A binder for the ATP-dependent Clp protease adapter protein ClpS from Spirochaetota had to solve a problem of mixed chemistry. At the helical site considered here, nonpolar side chains lie among acidic and basic ones, so a partner must cover greasy surface while accommodating the charges beside it. All structures and shifts in binding were predicted computationally, and none was confirmed by measurement.

Target sequence: MGTRVTHESDTKELVQQDVLPEEPEEYRVFLINDDFTTVEFVISILMTIFHKSLPEATRLTMEVHRKGRGLAGVFPYDIAVTKIQQVHAMARQRGFPLRCTMEKA

Starting design, an 85-residue minibinder: QDDIDGVALLIEIFKEIFFKMFKNGASEEEMRKAIYEIIEAIKKRDDEDDDDDFGFTDEDIEEIEEEAKEMIEKFVELRDELKEQ

Folding the sequences together gives this model.
């Protein structure tokens, strides 16, 4: 008899409903302290790329300086990669070695 | 002696913030509001986090506020002098 076993979407939905992990993937994105990038530039990055308010950007800039790195945000993978690329592009355009990294949350 | 502690760092950050705000035409009220908002953000993180993310005492906060207000006054005086020529 005809076999309509193409329930890939059904199978995926069943698997997702049964064992759906609670995550979409989220990544912690950090700015890394260095001796050459100015605090004004770090604040600017946090406000423009990470959409932080001036008070939050200031606190995070202090965290970067004191702790060696600061949490700029938590994002899904694609957004985190985009944010990192934007930080590096802007920093290198100004000649700053600022690094932006991510790790799975 | 090295002044790279949290108080000195925040004071340096205020200098850069107010310089940029001054260049962009921010009012004295906007600059003073920034002091309070930044201080509040730092205080709220201390309550939420373990203890004390930066270790600021009340006296440290008062010193930072006084220094930041003095910076604002200098920028306002400069702006007023430029208007009067």
């Amino acid at each position: 008899m005809g076999t309509r076993v193409t329930h890939e979407s059904d199978t995926k939905e069943l698997v997702q409903q049964d064992v759906l992990p609670e995550e979409p993937e989220e990544y912690r994105v950090f700015l890394i302290n260095d001796d050459f990038t100015t605090v004004e530039f770090v604040i600017s990055i946090l406000m423009t790329i990470f959409h932080k308010s001036l008070p939050e950007a200031t606190r995070l800039t202090m965290e970067v300086h004191r702790k060696g790195r600061g949490l700029a945000g938590v994002f899904p993978y694609d957004i985190a990669v985009t944010k990192i690329q934007q930080v590096h592009a802007m920093a290198r355009q100004r000649g700053f070695p600022l690094r932006c990294t991510m790790e799975k949350a | 002696q090295d002044d790279i502690d949290g108080v000195a760092l925040l004071i340096e950050i205020f200098k850069e913030i107010f310089f940029k705000m001054f260049k962009n035409g921010a009012s004295e009220e906007e600059m003073r509001k920034a002091i309070y908002e930044i201080i509040e953000a730092i205080k709220k993180r201390d309550d939420e986090d373990d203890d004390d993310d930066f270790g600021f005492t009340d006296e440290d906060i008062e010193e930072i506020e006084e220094e930041a207000k003095e910076m604002i006054e200098k920028f306002v005086e400069l702006r007023d002098e430029l208007k009067e020529q």

In the starting model, the binder's first helix lay against a largely nonpolar stretch that included the target's Val39, Leu54 and Met62. Its second helix met the target's Pro55, Thr58 and Arg59, and an acidic loop reached toward the target's Arg66 and Lys67.

## Candidate 1: Glu16→Gln

In simulations of the complex, the Glu16→Gln variant was predicted to bind more favorably than the starting design. Glu16, in the binder's first helix, had only grazed the target's Val39 and Glu40. Glutamine settled against both and formed a hydrogen bond to the backbone of Glu40. Removing a negative charge beside an acidic residue probably allowed the closer approach. The change was carried forward.

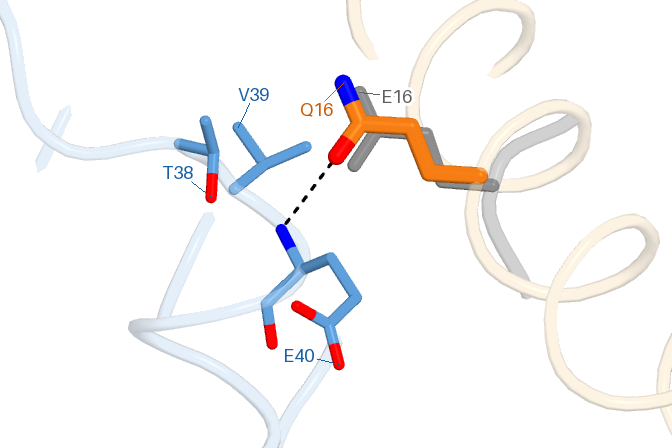
Glu16→Gln beside the target's Thr38, Val39 and Glu40, with the old side chain in gray, the new one in orange and target residues in blue. Each close-up shows one of several predicted models, with close polar atoms joined by dashes; the description keeps to bonds found in a majority of the models.

## Candidate 2: Phe54→Gly

The calculations indicated that Phe54→Gly strongly disfavored complex formation relative to the best design so far. The binder's loop phenylalanine had rested on the target's Met62 and Arg66, whereas glycine kept only a faint contact with Arg66. Losing the side chain presumably uncovered the methionine and may also have loosened the loop.

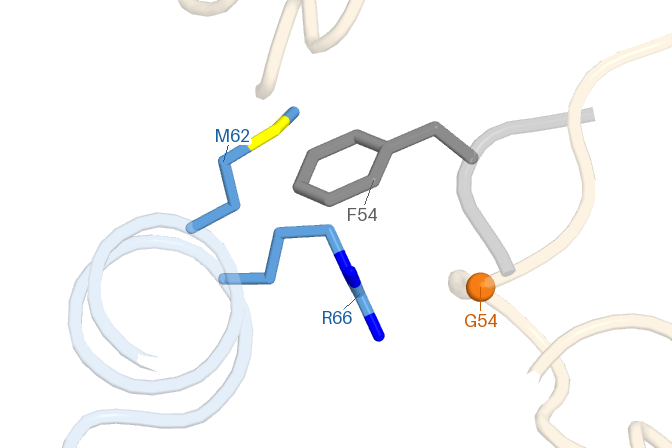
Phe54→Gly with the target's Met62 and Arg66.

## Candidate 3: Ile17→Asn

For Ile17→Asn, the computed verdict was much worse binding. Ile17, in the binder's first helix, had nestled against the target's Ile43 and Leu54. The variant could not be placed reliably, so its contacts are unknown, although a polar amide would plausibly be a poor partner for these aliphatic residues.

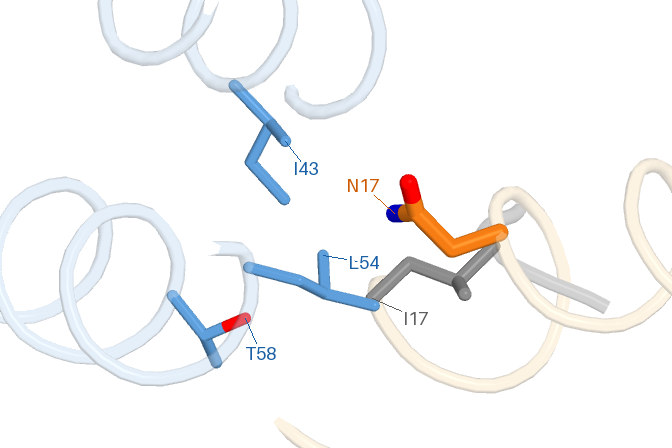
Ile17→Asn with the target's Ile43, Leu54 and Thr58.

## Candidate 4: Leu10→Gln

The predicted affinity of the Leu10→Gln variant was far lower than that of the best design so far. Both side chains reached from the first helix to the target's Met62, though the binder's Gln16 lost its packing against the target's Glu40. The nature of the contact may have mattered, since an amide gives up favorable interactions with water when pressed against methionine.

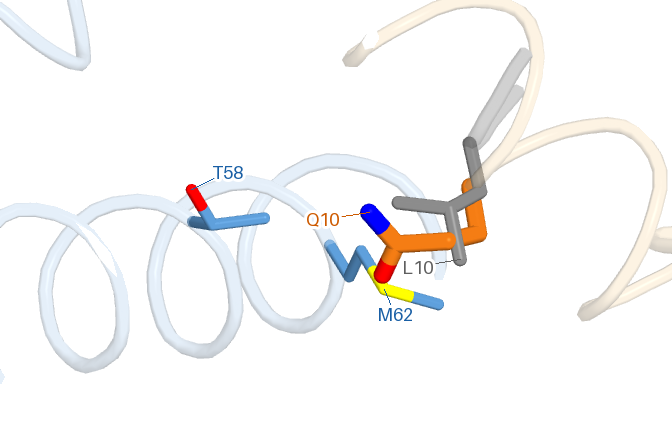
Leu10→Gln with the target's Thr58 and Met62.

## Candidate 5: Leu9→Asp

The models classed Leu9→Asp as sharply lowering the predicted affinity. Leucine, in the first helix, had covered the target's Met62 and His65. Aspartate stayed against His65 and hydrogen-bonded to it, but left Met62, and contacts shifted farther along the helix. The new bond apparently could not repay the loss of nonpolar cover.

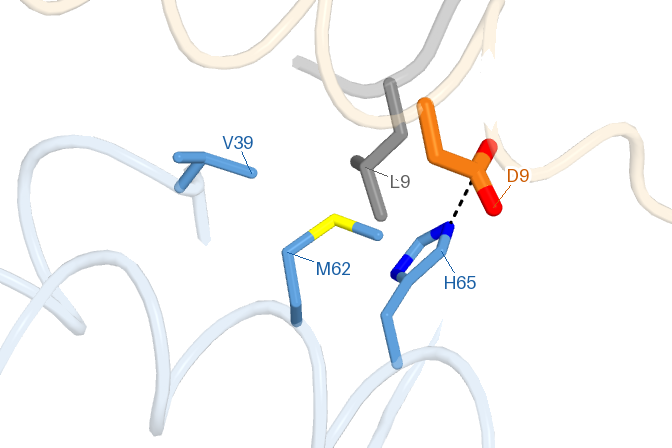
Leu9→Asp with the target's Val39, Met62 and His65.

## Candidate 6: Asp52→His

In simulations, the Asp52→His variant was predicted to bind about as favorably as the best design so far. The binder's loop aspartate had formed a salt bridge with the target's Lys67, while histidine merely brushed the target's Arg66. The bridge thus seemed to contribute little, as is common for ion pairs exposed to water. The change was not retained.

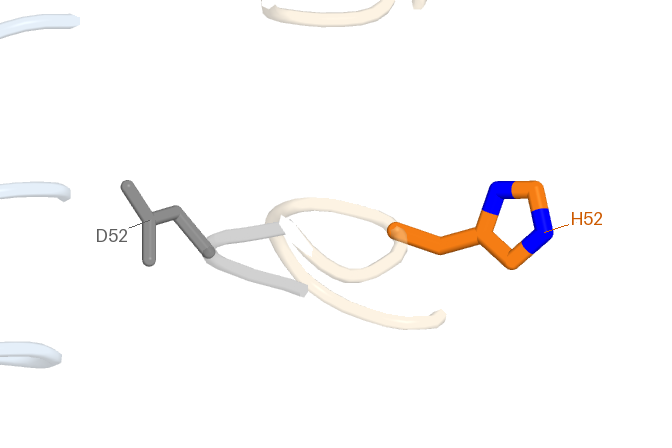
Asp52→His, with the old binder laid onto the new pose and no target residue close enough to be drawn.

## Candidate 7: Phe54→Thr

According to the calculations, Phe54→Thr weighed heavily against complex formation. Threonine preserved the loop's contact with the target's Arg66 but did not reach Met62. Together with the glycine result, this suggested that the methionine was the more important partner of binder position 54.

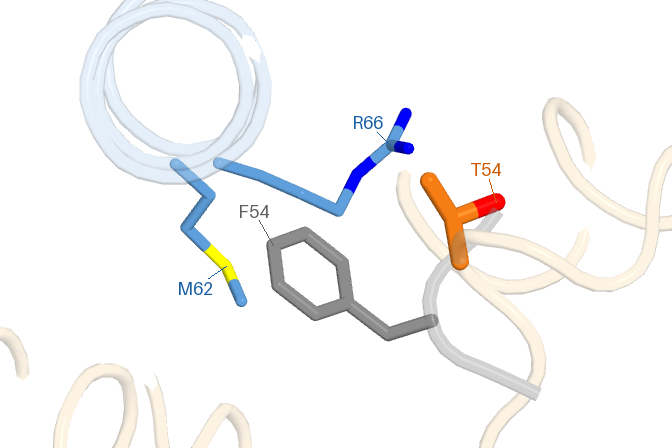
Phe54→Thr with the target's Met62 and Arg66.

## Candidate 8: Leu9→Glu

With Leu9→Glu, predicted binding worsened greatly. Like aspartate, glutamate touched and hydrogen-bonded to the target's His65 while abandoning Met62. Neither its extra methylene nor a new backbone hydrogen bond between the binder's Phe54 and the target's Arg66 compensated, which implied that a carboxylate of either length suited this spot poorly.

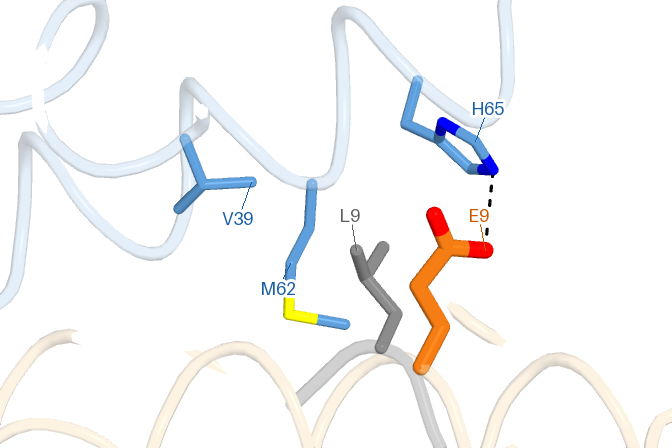
Leu9→Glu with the target's Val39, Met62 and His65.

## Candidate 9: Phe54→Leu

The Phe54→Leu variant had higher computed affinity than the best design so far. Where phenylalanine had lain against the target's Met62 and Arg66, leucine fitted against Arg59, Met62 and Glu63, with a backbone hydrogen bond to Arg66. The binder's Ala41, Ile42 and Asp52 also gained backbone hydrogen bonds with the target's Arg59, although Gln16 lost its contacts with the target's Val39 and Glu40.

Leucine may have been large enough to cover the methionine yet compact enough to let the loop settle around the arginine. The change was carried forward alongside Gln16.

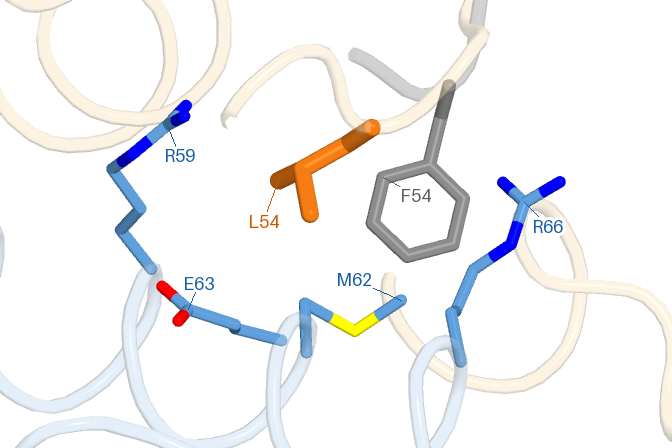
Phe54→Leu with the target's Arg59, Met62, Glu63 and Arg66.

## Candidate 10: Lys44→Arg

Lys44→Arg was predicted to lower affinity relative to the new best design. Both versions of this binder loop residue carried a positive charge and made a backbone hydrogen bond with the target's Arg59. The contacts therefore did not explain the decline.

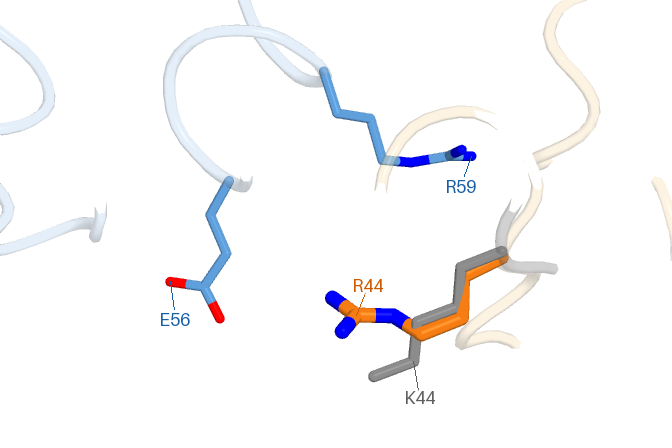
Lys44→Arg with the target's Glu56 and Arg59.

## Candidate 11: Leu10→Phe

From the simulations, the Leu10→Phe variant was expected to bind much less favorably than the best design so far. Leucine had rested on the target's Met62, but with phenylalanine the complex had no dependable arrangement. The ring may have been too bulky. Considered with the glutamine result, this suggested that binder position 10 required a particular shape as well as nonpolar character.

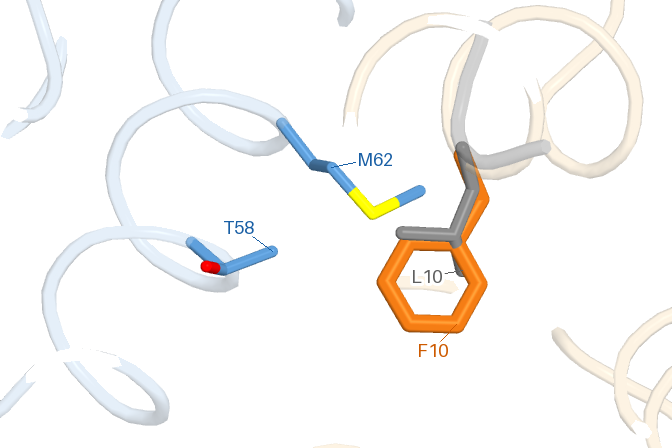
Leu10→Phe with the target's Thr58 and Met62.

## Candidate 12: Asp52→Lys

The calculations found Asp52→Lys roughly neutral toward complex formation. By this stage, the binder's Asp52 made a backbone hydrogen bond with the target's Arg59 and sat near the like-charged Glu63. Lysine kept the bond and removed the apparent repulsion, to no clear benefit. As with histidine, the side chain seemed to matter little, and aspartate was kept.

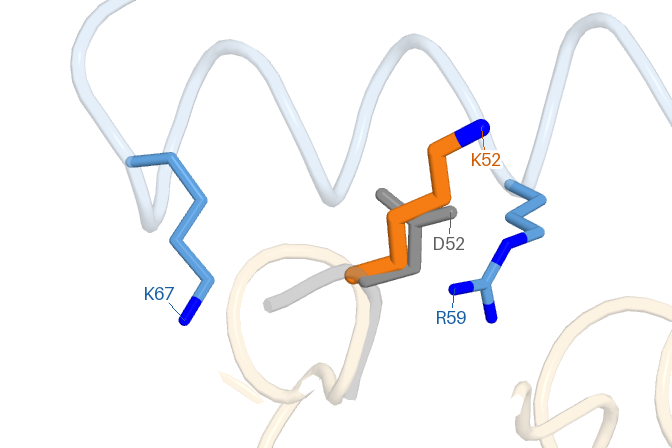
Asp52→Lys with the target's Arg59 and Lys67.

## Candidate 13: Asp51→Glu

Modelled binding held about steady with Asp51→Glu. The binder's loop aspartate had made a backbone hydrogen bond with the target's Lys67, whereas glutamate had no lasting contact with the target. That bond appeared dispensable, but the change offered no gain and was set aside.

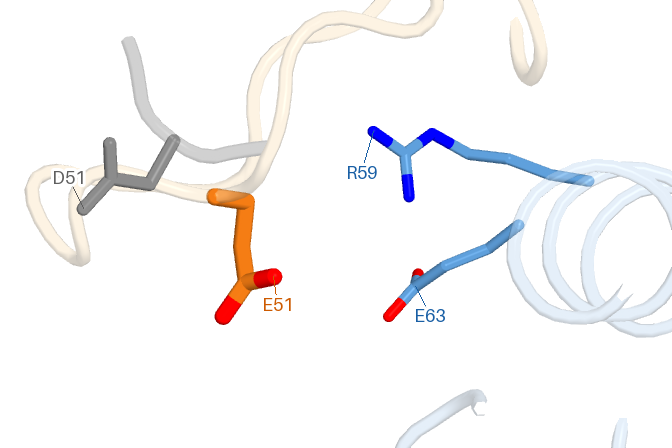
Asp51→Glu with the target's Arg59 and Glu63, the old binder laid onto the new pose.

## Candidate 14: Asp51→Ala

Predicted affinity was far lower for the Asp51→Ala variant than for the best design so far. Alanine lost the backbone hydrogen bond and only skimmed the target's Arg59 and Lys67. Because glutamate had lost the same bond without penalty, the contacts did not account for the drop. A polar side chain may help to maintain the loop's conformation or solvation.

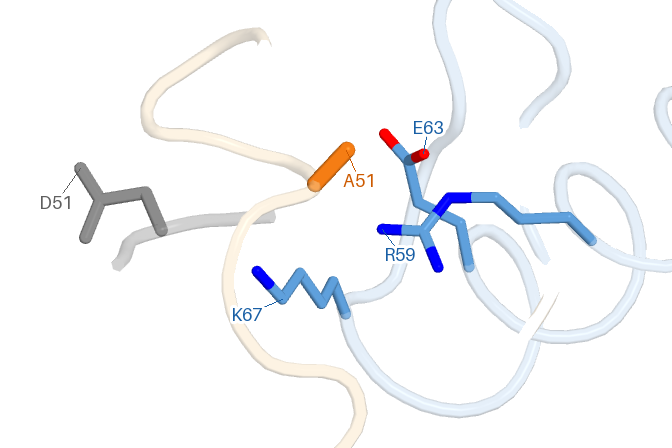
Asp51→Ala with the target's Arg59, Glu63 and Lys67, the old binder laid onto the new pose.

## Candidate 15: Leu9→Tyr

Leu9→Tyr was predicted to be strongly affinity-lowering. Tyrosine touched the same target residues as leucine now did, namely Val39, Met62 and His65, so no missing contact explained the result. Its rigid ring or its hydroxyl may have fitted poorly. Like both acids, it was more polar than the leucine it replaced.

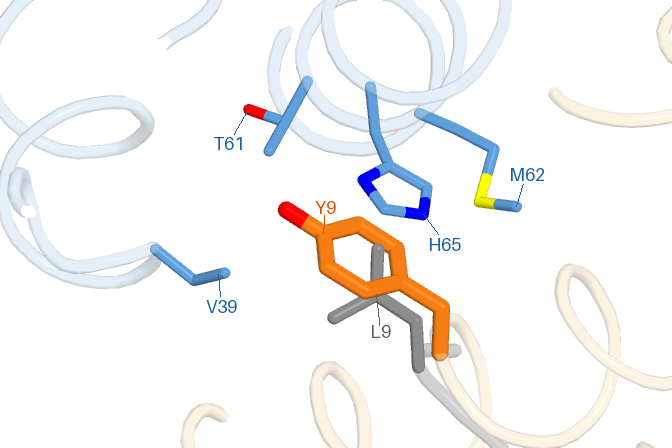
Leu9→Tyr with the target's Val39, Thr61, Met62 and His65.

## Candidate 16: Asp51→Gln

In simulations, the Asp51→Gln variant was predicted to bind about as well as the best design so far. Glutamine gave up the backbone hydrogen bond with the target's Lys67 and found no stable replacement, while the binder's Ile42 and Asp52 lost theirs with the target's Arg59. This tolerance suggested that position 51 needed polarity rather than negative charge, and that those bonds were not essential. The change was not adopted.

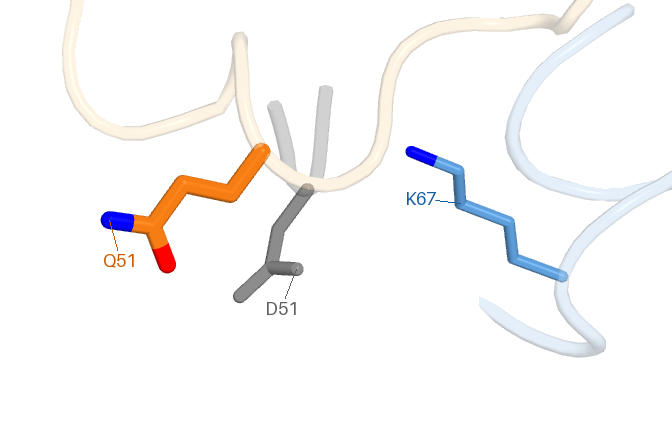
Asp51→Gln with the target's Lys67.

## What the target asks of a binder

The best design overall was candidate 9, which combined Glu16→Gln with Phe54→Leu. It was predicted to bind better than the starting design, and its interface was modelled with confidence.

Final design: QDDIDGVALLIEIFKQIFFKMFKNGASEEEMRKAIYEIIEAIKKRDDEDDDDDLGFTDEDIEEIEEEAKEMIEKFVELRDELKEQ

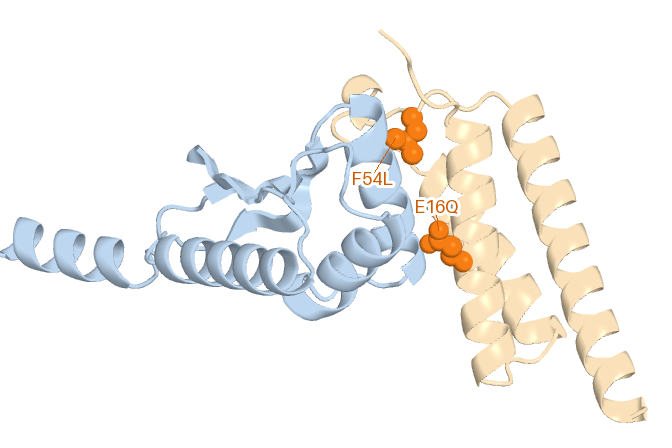
The final complex, with the target in pale blue, the binder in pale orange and the side chains that differ from the start as orange spheres.

The predictions favored aliphatic cover around the target's Met62, supplied by leucines at binder positions 9, 10 and 54, and isoleucine at position 17 against the target's Leu54. The binder's Ile13, Glu37, Ile38, Ala41, Ile42 and Phe56 also lined the interface, but were never varied.

Among the polar positions, the models preferred glutamine to glutamate at 16, although its direct contacts did not persist in the final complex, and lysine to arginine at 44. Position 51 accepted aspartate, glutamate or glutamine, and position 52 tolerated acidic and basic side chains alike.

The changes to avoid, on these predictions, were polar residues at binder positions 9, 10 and 17, aromatic rings at 9 and 10, residues too small to reach the methionine from 54, and alanine at 51. Throughout, a well-fitted nonpolar contact appeared to be worth more than an added hydrogen bond or an exposed salt bridge.